Researcher: The target is the twitching motility protein PilT from a Clostridia bacterium: MLHLIYGAKGSGKTGKIIDMANDMVGKSDGEVVFLTDTDRYTFKLHYNIRLVNVKEYFIETPGALGGFIGGIMASNADVSHIYIDGIHRMTNMHFDDMEEFFEELDKIGKAHKVELVLTISSDVLPEYMHKYTLERA

The starting nanobody is: QVQLQESGGGLVQSGGSLRLSCAASRNISSFRFVGWYRQAPGNQRELVASILRNGSIYYVDSVKGRFTISRDIAENTVYLQMNSLNPEDTAVYYCKGSLLEGGRRNRYWGKGTQVTVSS

Backbone model:
Amino acid sequence: MLHLIYGAKGSGKTGKIIDMANDMVGKSDGEVVFLTDTDRYTFKLHYNIRLVNVKEYFIETPGALGGFIGGIMASNADVSHIYIDGIHRMTNMHFDDMEEFFEELDKIGKAHKVELVLTISSDVLPEYMHKYTLERA
Amino acid sequence: QVQLQESGGGLVQSGGSLRLSCAASRNISSFRFVGWYRQAPGNQRELVASILRNGSIYYVDSVKGRFTISRDIAENTVYLQMNSLNPEDTAVYYCKGSLLEGGRRNRYWGKGTQVTVSS
């Protein structure tokens, strides 16, 4: 199931998702992966978390990001949780235009029993997002 | 094929100690995760302590400083040393292991061992 942490820039979303990932490391019987578009947070994350900077892999569109996430799951059956900060910056697309991306991400996460937690940089969410688990930052 | 067997439970007075053992039928170093869980009557099963393949250890707050998880690779066994026991520690204790087999993450549970702490 998708879990969306939302709020305007500066609302504490990044700090919240980092704390959630760090808290999960000891509790999860699977691998925890954290996707970001910056190296800025390297020292804030627990060393058992697999940190991936998507900019190193030419990820610039929703399709490329979706394929990359699918590839992580396909190549590593130990993954239980993926935390993603910076979806907007990774995809260069407004959330209003990303309904299909989130639908496909929800499907693949359910199929592989992987929990997906994402930050959304907006105070106002499109209606299609209301069916997911929402948490205001 | 993979079997986990707990032992070391029993009746002990408050303030006492017990050491639980979880013996694996397969090389314990192949498990990504080994965890001790407990379940008291009327409650859900809760994680108490875990140890990862790389040696990283987790404890729930209520047992920090009193319980110690460890493993002996040569004996294929994970231990839970429980000191300063109190009646609230009374539960069935379960060992859980997870590992990757044939590209799938498989999870195995032992049958449990009873720990009872009397006043």

Modeller: Every structure and binding outcome here comes from computation rather than experiment.

Researcher: Numbering each chain sequentially, the first step changes the binder's asparagine 54 to tyrosine in CDR2 and lysine 96 to valine in CDR3. What would you expect that to do to binding strength?

Modeller: Probably weaken it. Neither design has a reliably predicted placement on the target, so contacts cannot explain the difference. The starting sequence remains the parent, the best design so far.

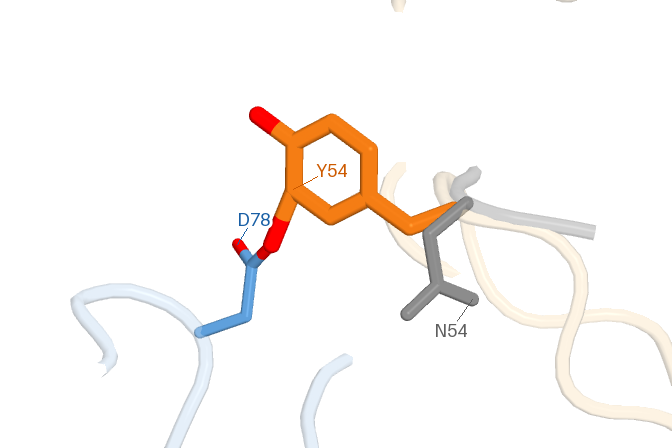
Asparagine 54 to tyrosine with target Asp78, showing the old side chain in gray, the new in orange and target residues in blue. Throughout, dashed lines are the polar contacts of just the one model drawn; the text follows the consensus of the predictions, so the two can differ.

Researcher: How would you characterise the impact of tyrosine 58 to serine, in CDR2, on the bound state?

Modeller: It is predicted to be destabilised. An aromatic ring gives way to a small polar group, but both poses are too uncertain to say what it touched. Tyr58 stays.

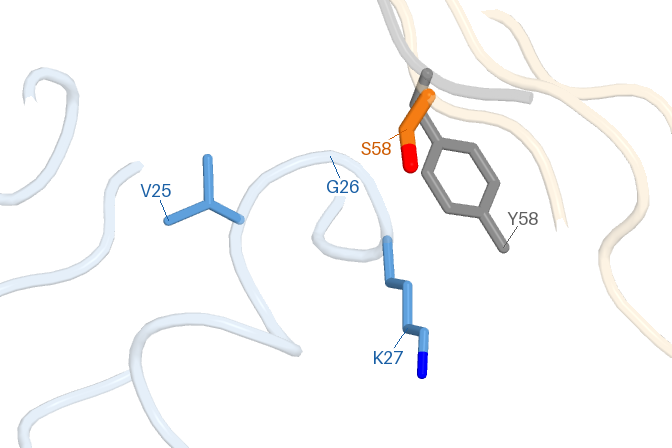
Tyrosine 58 to serine, with target Val25, Gly26 and Lys27.

Researcher: What does arginine 32 to histidine, in CDR1, do to affinity?

Modeller: Lowers it, in the prediction. Histidine is shorter and mostly uncharged, though without a trustworthy pose I cannot say which matters. The parent stands.

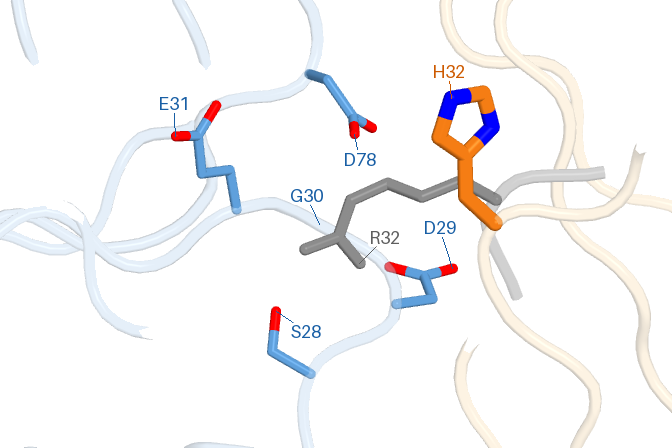
Arginine 32 to histidine, with target Asp29, Glu31 and Asp78.

Researcher: Tell me what phenylalanine 33 to threonine in CDR1, with serine 56 to valine in CDR2, does to affinity.

Modeller: Predicted affinity falls. Both introduce small branched side chains, but the placement remains unresolved and their effects cannot be separated. Neither is kept.

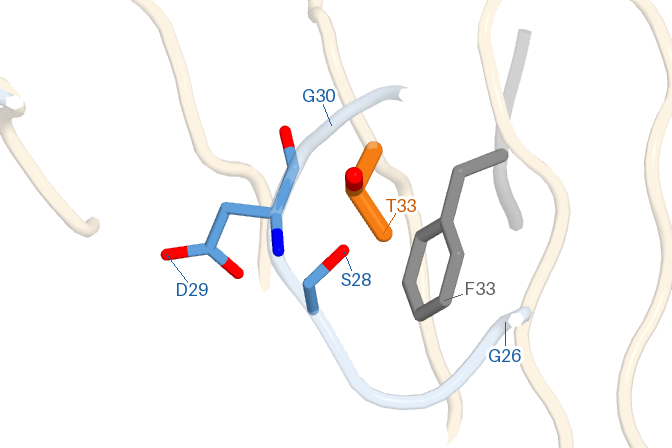
Phenylalanine 33 to threonine, with target Gly26, Ser28, Asp29 and Gly30.

Researcher: What would you expect from serine 98 to histidine, in CDR3?

Modeller: Probably weaker binding. Histidine needs more room than serine, but there is still no dependable pose in which to judge the fit. Ser98 remains.

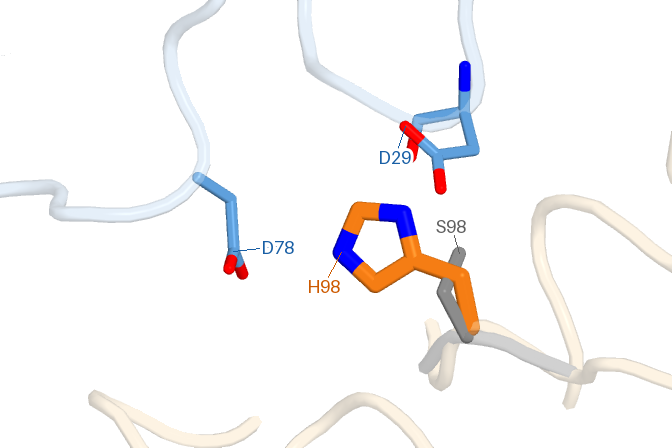
Serine 98 to histidine, with target Asp29 and Asp78.

Researcher: How does phenylalanine 33 to histidine affect the bound state?

Modeller: The model has it greatly stabilised. A credible pose now emerges, with the binder's His33 resting against target Asp29. Histidine keeps a flat ring while adding polar nitrogens, which plausibly suits an acidic loop better than phenylalanine does. This becomes the parent.

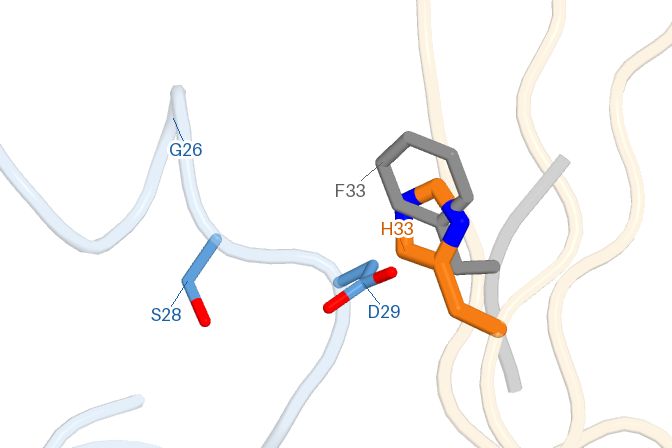
Phenylalanine 33 to histidine, with target Gly26, Ser28 and Asp29.

Researcher: What does serine 98 to phenylalanine do to affinity?

Modeller: Lowers it sharply, by prediction. The parent's Ser98 lies against target Asp29 and hydrogen bonds to it, whereas the variant has no convincing placement. Phenylalanine cannot make that bond, and since histidine also fared worse here, I suspect space is tight. Serine stays.

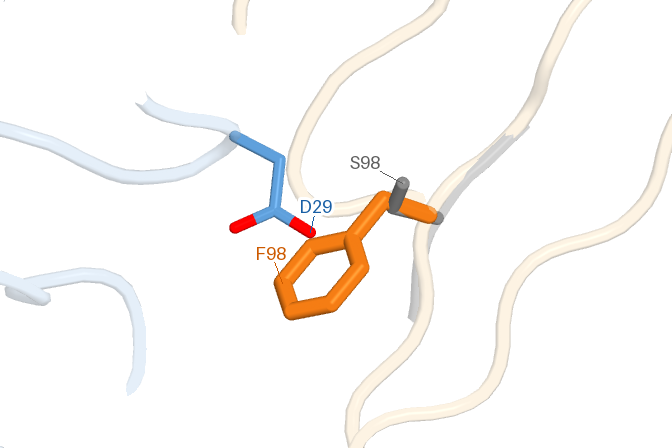
Serine 98 to phenylalanine, with target Asp29.

Researcher: Tell me what arginine 32 to leucine does to affinity.

Modeller: It reduces the computed affinity. The binder's Arg32 forms a salt bridge with target Asp29, hydrogen bonds to the backbone of Asp29 and Ala77, and leans on Asp78. Leucine keeps only the Asp78 contact. The binder's Arg105 picks up target Ser80 and the Val79 backbone, apparently too little to replace those polar interactions. The parent is unchanged.

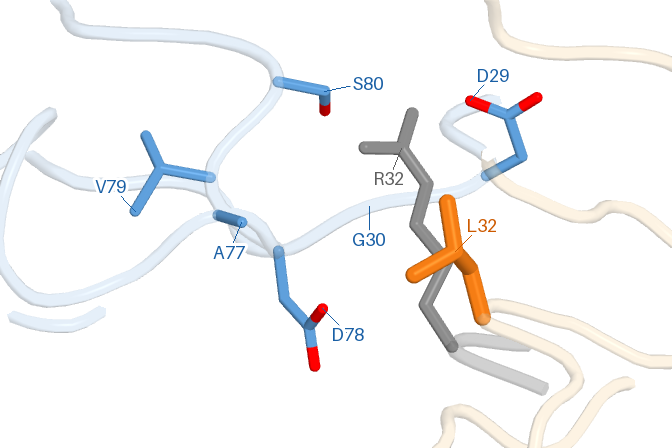
Arginine 32 to leucine, with target Asp29, Ala77, Asp78, Val79 and Ser80.

Researcher: What would you expect serine 56 to tyrosine to do to binding strength?

Modeller: Probably strengthen it. The binder's Ser56 only grazes target Asn48, while tyrosine lies against target Val25 and His46, a surface its broad ring seems suited to cover.

The pose also moves. The binder's Arg32 gives up its salt bridge to target Asp29 and its bond to the Ala77 backbone, instead meeting Gly30 and Glu31 and bonding to the Gly30 backbone. Framework Leu47 leaves target Gly26. The gain may therefore reflect more than the ring's own contacts. Tyr56 is carried forward.

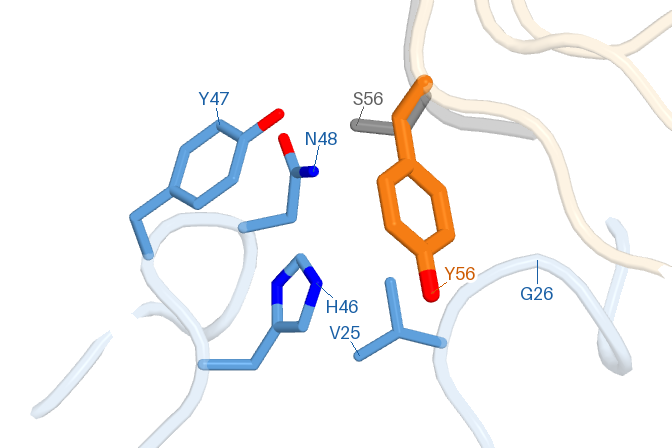
Serine 56 to tyrosine, with target Val25, His46 and Asn48.

Researcher: How would you characterise the impact of arginine 32 to valine?

Modeller: The modelled complex is destabilised. In this parent, Arg32 forms a salt bridge with target Asp78, bonds to the Gly30 backbone and touches Glu31. Valine merely touches Asp78. Elsewhere, the binder's Arg53 gains a salt bridge to target Asp78, but its His33 loses a bond to the Gly26 backbone and its Tyr58 leaves Lys27. With histidine and leucine also worse, position 32 seems to need length and positive charge. Arginine stays.

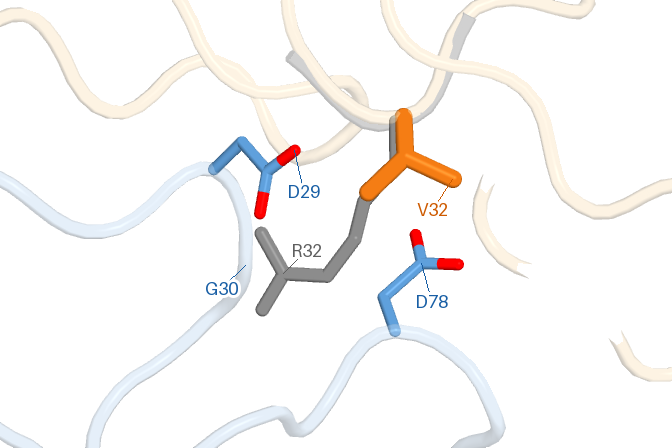
Arginine 32 to valine, with target Asp29, Gly30 and Asp78.

Researcher: What do leucine 52 to isoleucine and tyrosine 58 to proline, both in CDR2, do to affinity?

Modeller: They lower it steeply in the prediction, leaving no reliable pose. The parent's Leu52 just brushes target Val25, Gly26 and Asn48, while its Tyr58 sits against Gly26 and Lys27. Proline removes that ring and may distort the binder's backbone, but isoleucine could contribute too. Both are discarded.

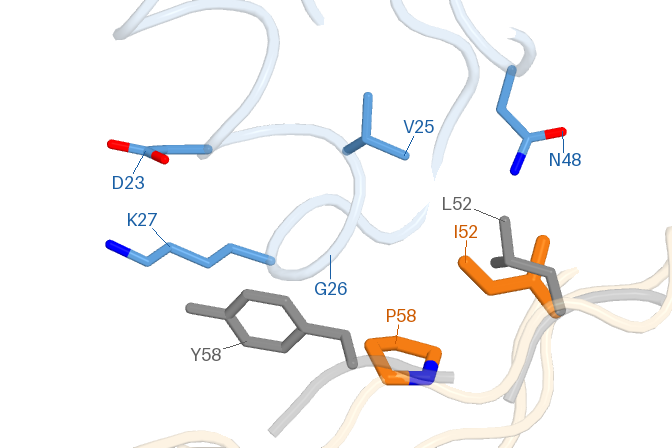
Leucine 52 to isoleucine and tyrosine 58 to proline, with target Val25, Gly26, Lys27 and Asn48.

Researcher: Tell me what histidine 33 to aspartate, with leucine 100 to glutamate in CDR3, does to affinity.

Modeller: Predicted affinity drops a long way, and the placement becomes uncertain. The parent's His33 bonds to the target's Gly26 backbone and touches Asp29, and its Leu100 rests on target Ala77 and Asp78. Each mutation puts a negative charge where an aspartate is close by, so repulsion is plausible, though I cannot divide the blame. Neither is retained.

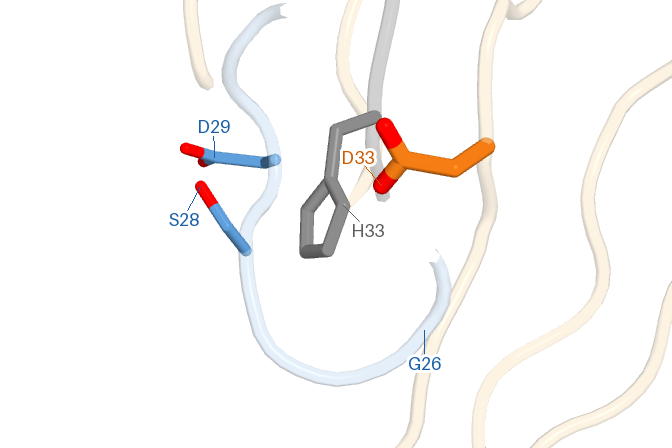
Histidine 33 to aspartate, with target Gly26, Ser28 and Asp29.

Researcher: What would you expect from arginine 32 to lysine, together with arginine 105 to phenylalanine in CDR3?

Modeller: Probably much stronger binding. The binder's Lys32 gives up arginine's bond to the target's Gly30 backbone, but keeps the Asp78 salt bridge and adds one to Glu31. At binder position 105, arginine touches target Gly30 and Asp78 and bonds to the Asp78 backbone. Phenylalanine loses that bond but spreads across Asp29, Gly30, Ala77 and Asp78. The binder's Ser98 also regains its hydrogen bond to target Asp29.

Better charge pairing and broader packing could both help, and neither mutation can take the credit alone. The pair becomes the new parent.

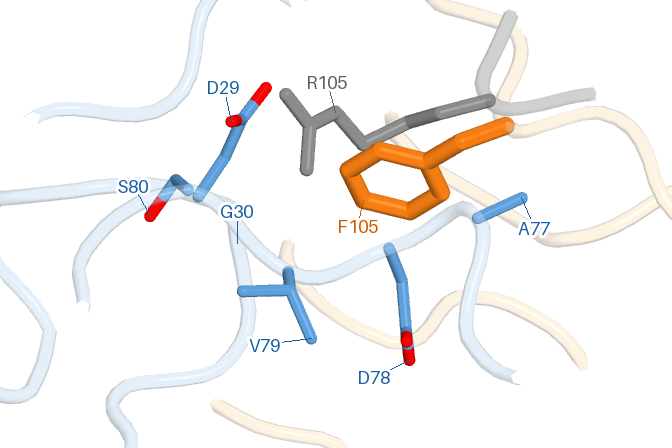
Arginine 105 to phenylalanine, with target Asp29, Gly30, Ala77 and Asp78.

Researcher: How do tyrosine 56 to lysine and phenylalanine 105 to isoleucine affect the bound state?

Modeller: It is heavily destabilised in the model, and the binder repositions. Its Lys56 trades tyrosine's packing on target Val25 and His46 for a salt bridge to Glu31 and a bond to the Asn48 backbone. Its Ile105 retains only target Asp29, and its Lys32 loses Gly30 and Glu31. New contacts, including a salt bridge from binder Arg53 to target Asp78, apparently cannot make up for this, though either mutation might drive the loss. Both rings stay.

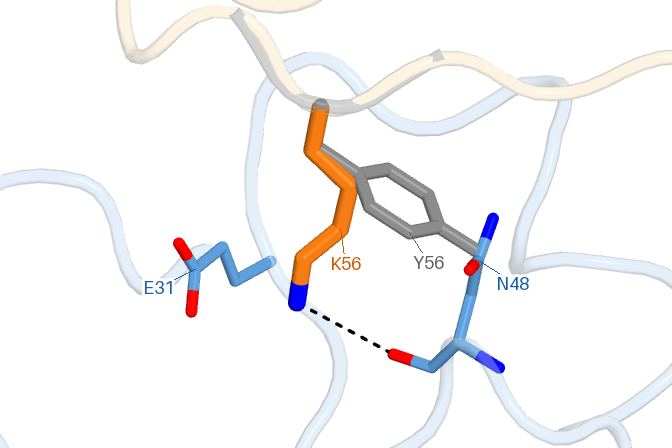
Tyrosine 56 to lysine, with target Glu31 and Asn48.

Researcher: What does leucine 100 to arginine do to affinity?

Modeller: Lowers it, according to the prediction. Arginine forms a salt bridge with target Asp78 but gives up leucine's packing on Ala77 and Asp78, and the binder's Phe105 slips off target Gly30. The binder's Lys32 already pairs with that aspartate in the parent, so another charge may be worth less than the nonpolar contact. Leu100 is kept.

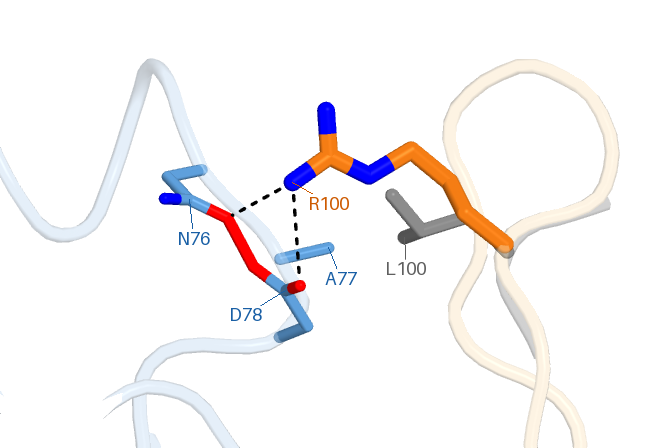
Leucine 100 to arginine, with target Asn76, Ala77 and Asp78.

Researcher: Tell me what phenylalanine 105 to histidine does to affinity.

Modeller: Computed affinity goes down. Histidine still touches target Asp29 and Asp78 and adds a bond to the Asp29 backbone, but no longer covers Gly30 or Ala77. The binder's Lys32 also loses packing on target Gly30 and Glu31, and its Ser98 loses the bond to Asp29. The larger nonpolar ring seems to fit better and support its neighbours, so Phe105 stays.

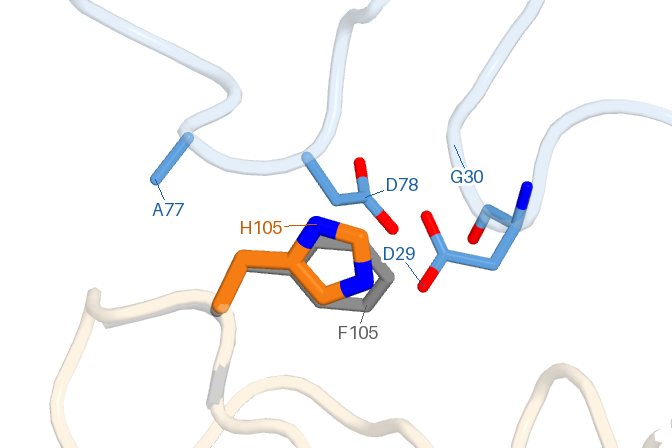
Phenylalanine 105 to histidine, with target Asp29, Gly30, Ala77 and Asp78.

Researcher: Which design is best overall?

Modeller: The one carrying Lys32, His33, Tyr56 and Phe105. It is predicted to bind far better than the start, with a confidently modelled interface: QVQLQESGGGLVQSGGSLRLSCAASRNISSFKHVGWYRQAPGNQRELVASILRNGYIYYVDSVKGRFTISRDIAENTVYLQMNSLNPEDTAVYYCKGSLLEGGRFNRYWGKGTQVTVSS

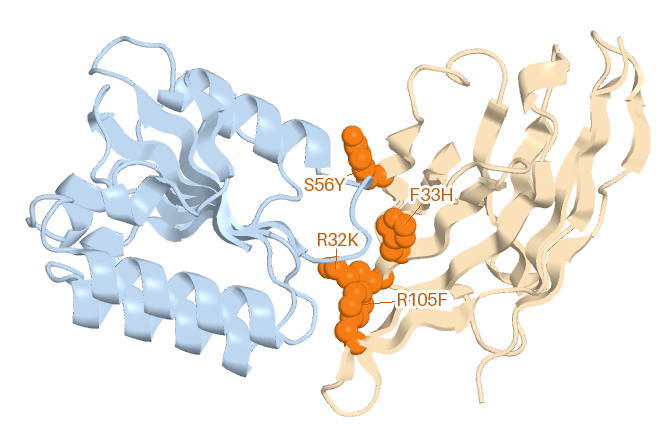
The final complex, with the target pale blue, the binder pale orange and side chains that differ from the start as orange spheres.

Researcher: What does this target want from a binder?

Modeller: The predictions favour a mix of positive charges and rings against its loops, chiefly Val25 to Gly30, His46 to Asn48, and Ala77 with Asp78.

For the acidic residues, they favour a long positive side chain at binder position 32, where lysine reaches target Glu31 and Asp78. Target Asp29 takes salt bridges from the binder's Lys96 and Arg107, packing from His33 and a hydrogen bond from the small Ser98. The binder's His33 and Ser50 also bond to the target's Gly26 backbone, and its Asn54 to target Asn48, although several of these supporting positions were never varied alone.

For packing, they favour tyrosine at binder position 56 over target Val25 and His46, tyrosine at 58 over Gly26 and Lys27, leucine at 100 on Ala77 and Asp78, and phenylalanine at 105 spanning the Asp29 and Asp78 loops.

They disfavour short or uncharged side chains at binder position 32, bulk at 98 and, less certainly, acidic residues at 33 and 100 or proline at 58. Even on this acidic surface, trading broad packing for an extra salt bridge or hydrogen bond tends to lower predicted affinity.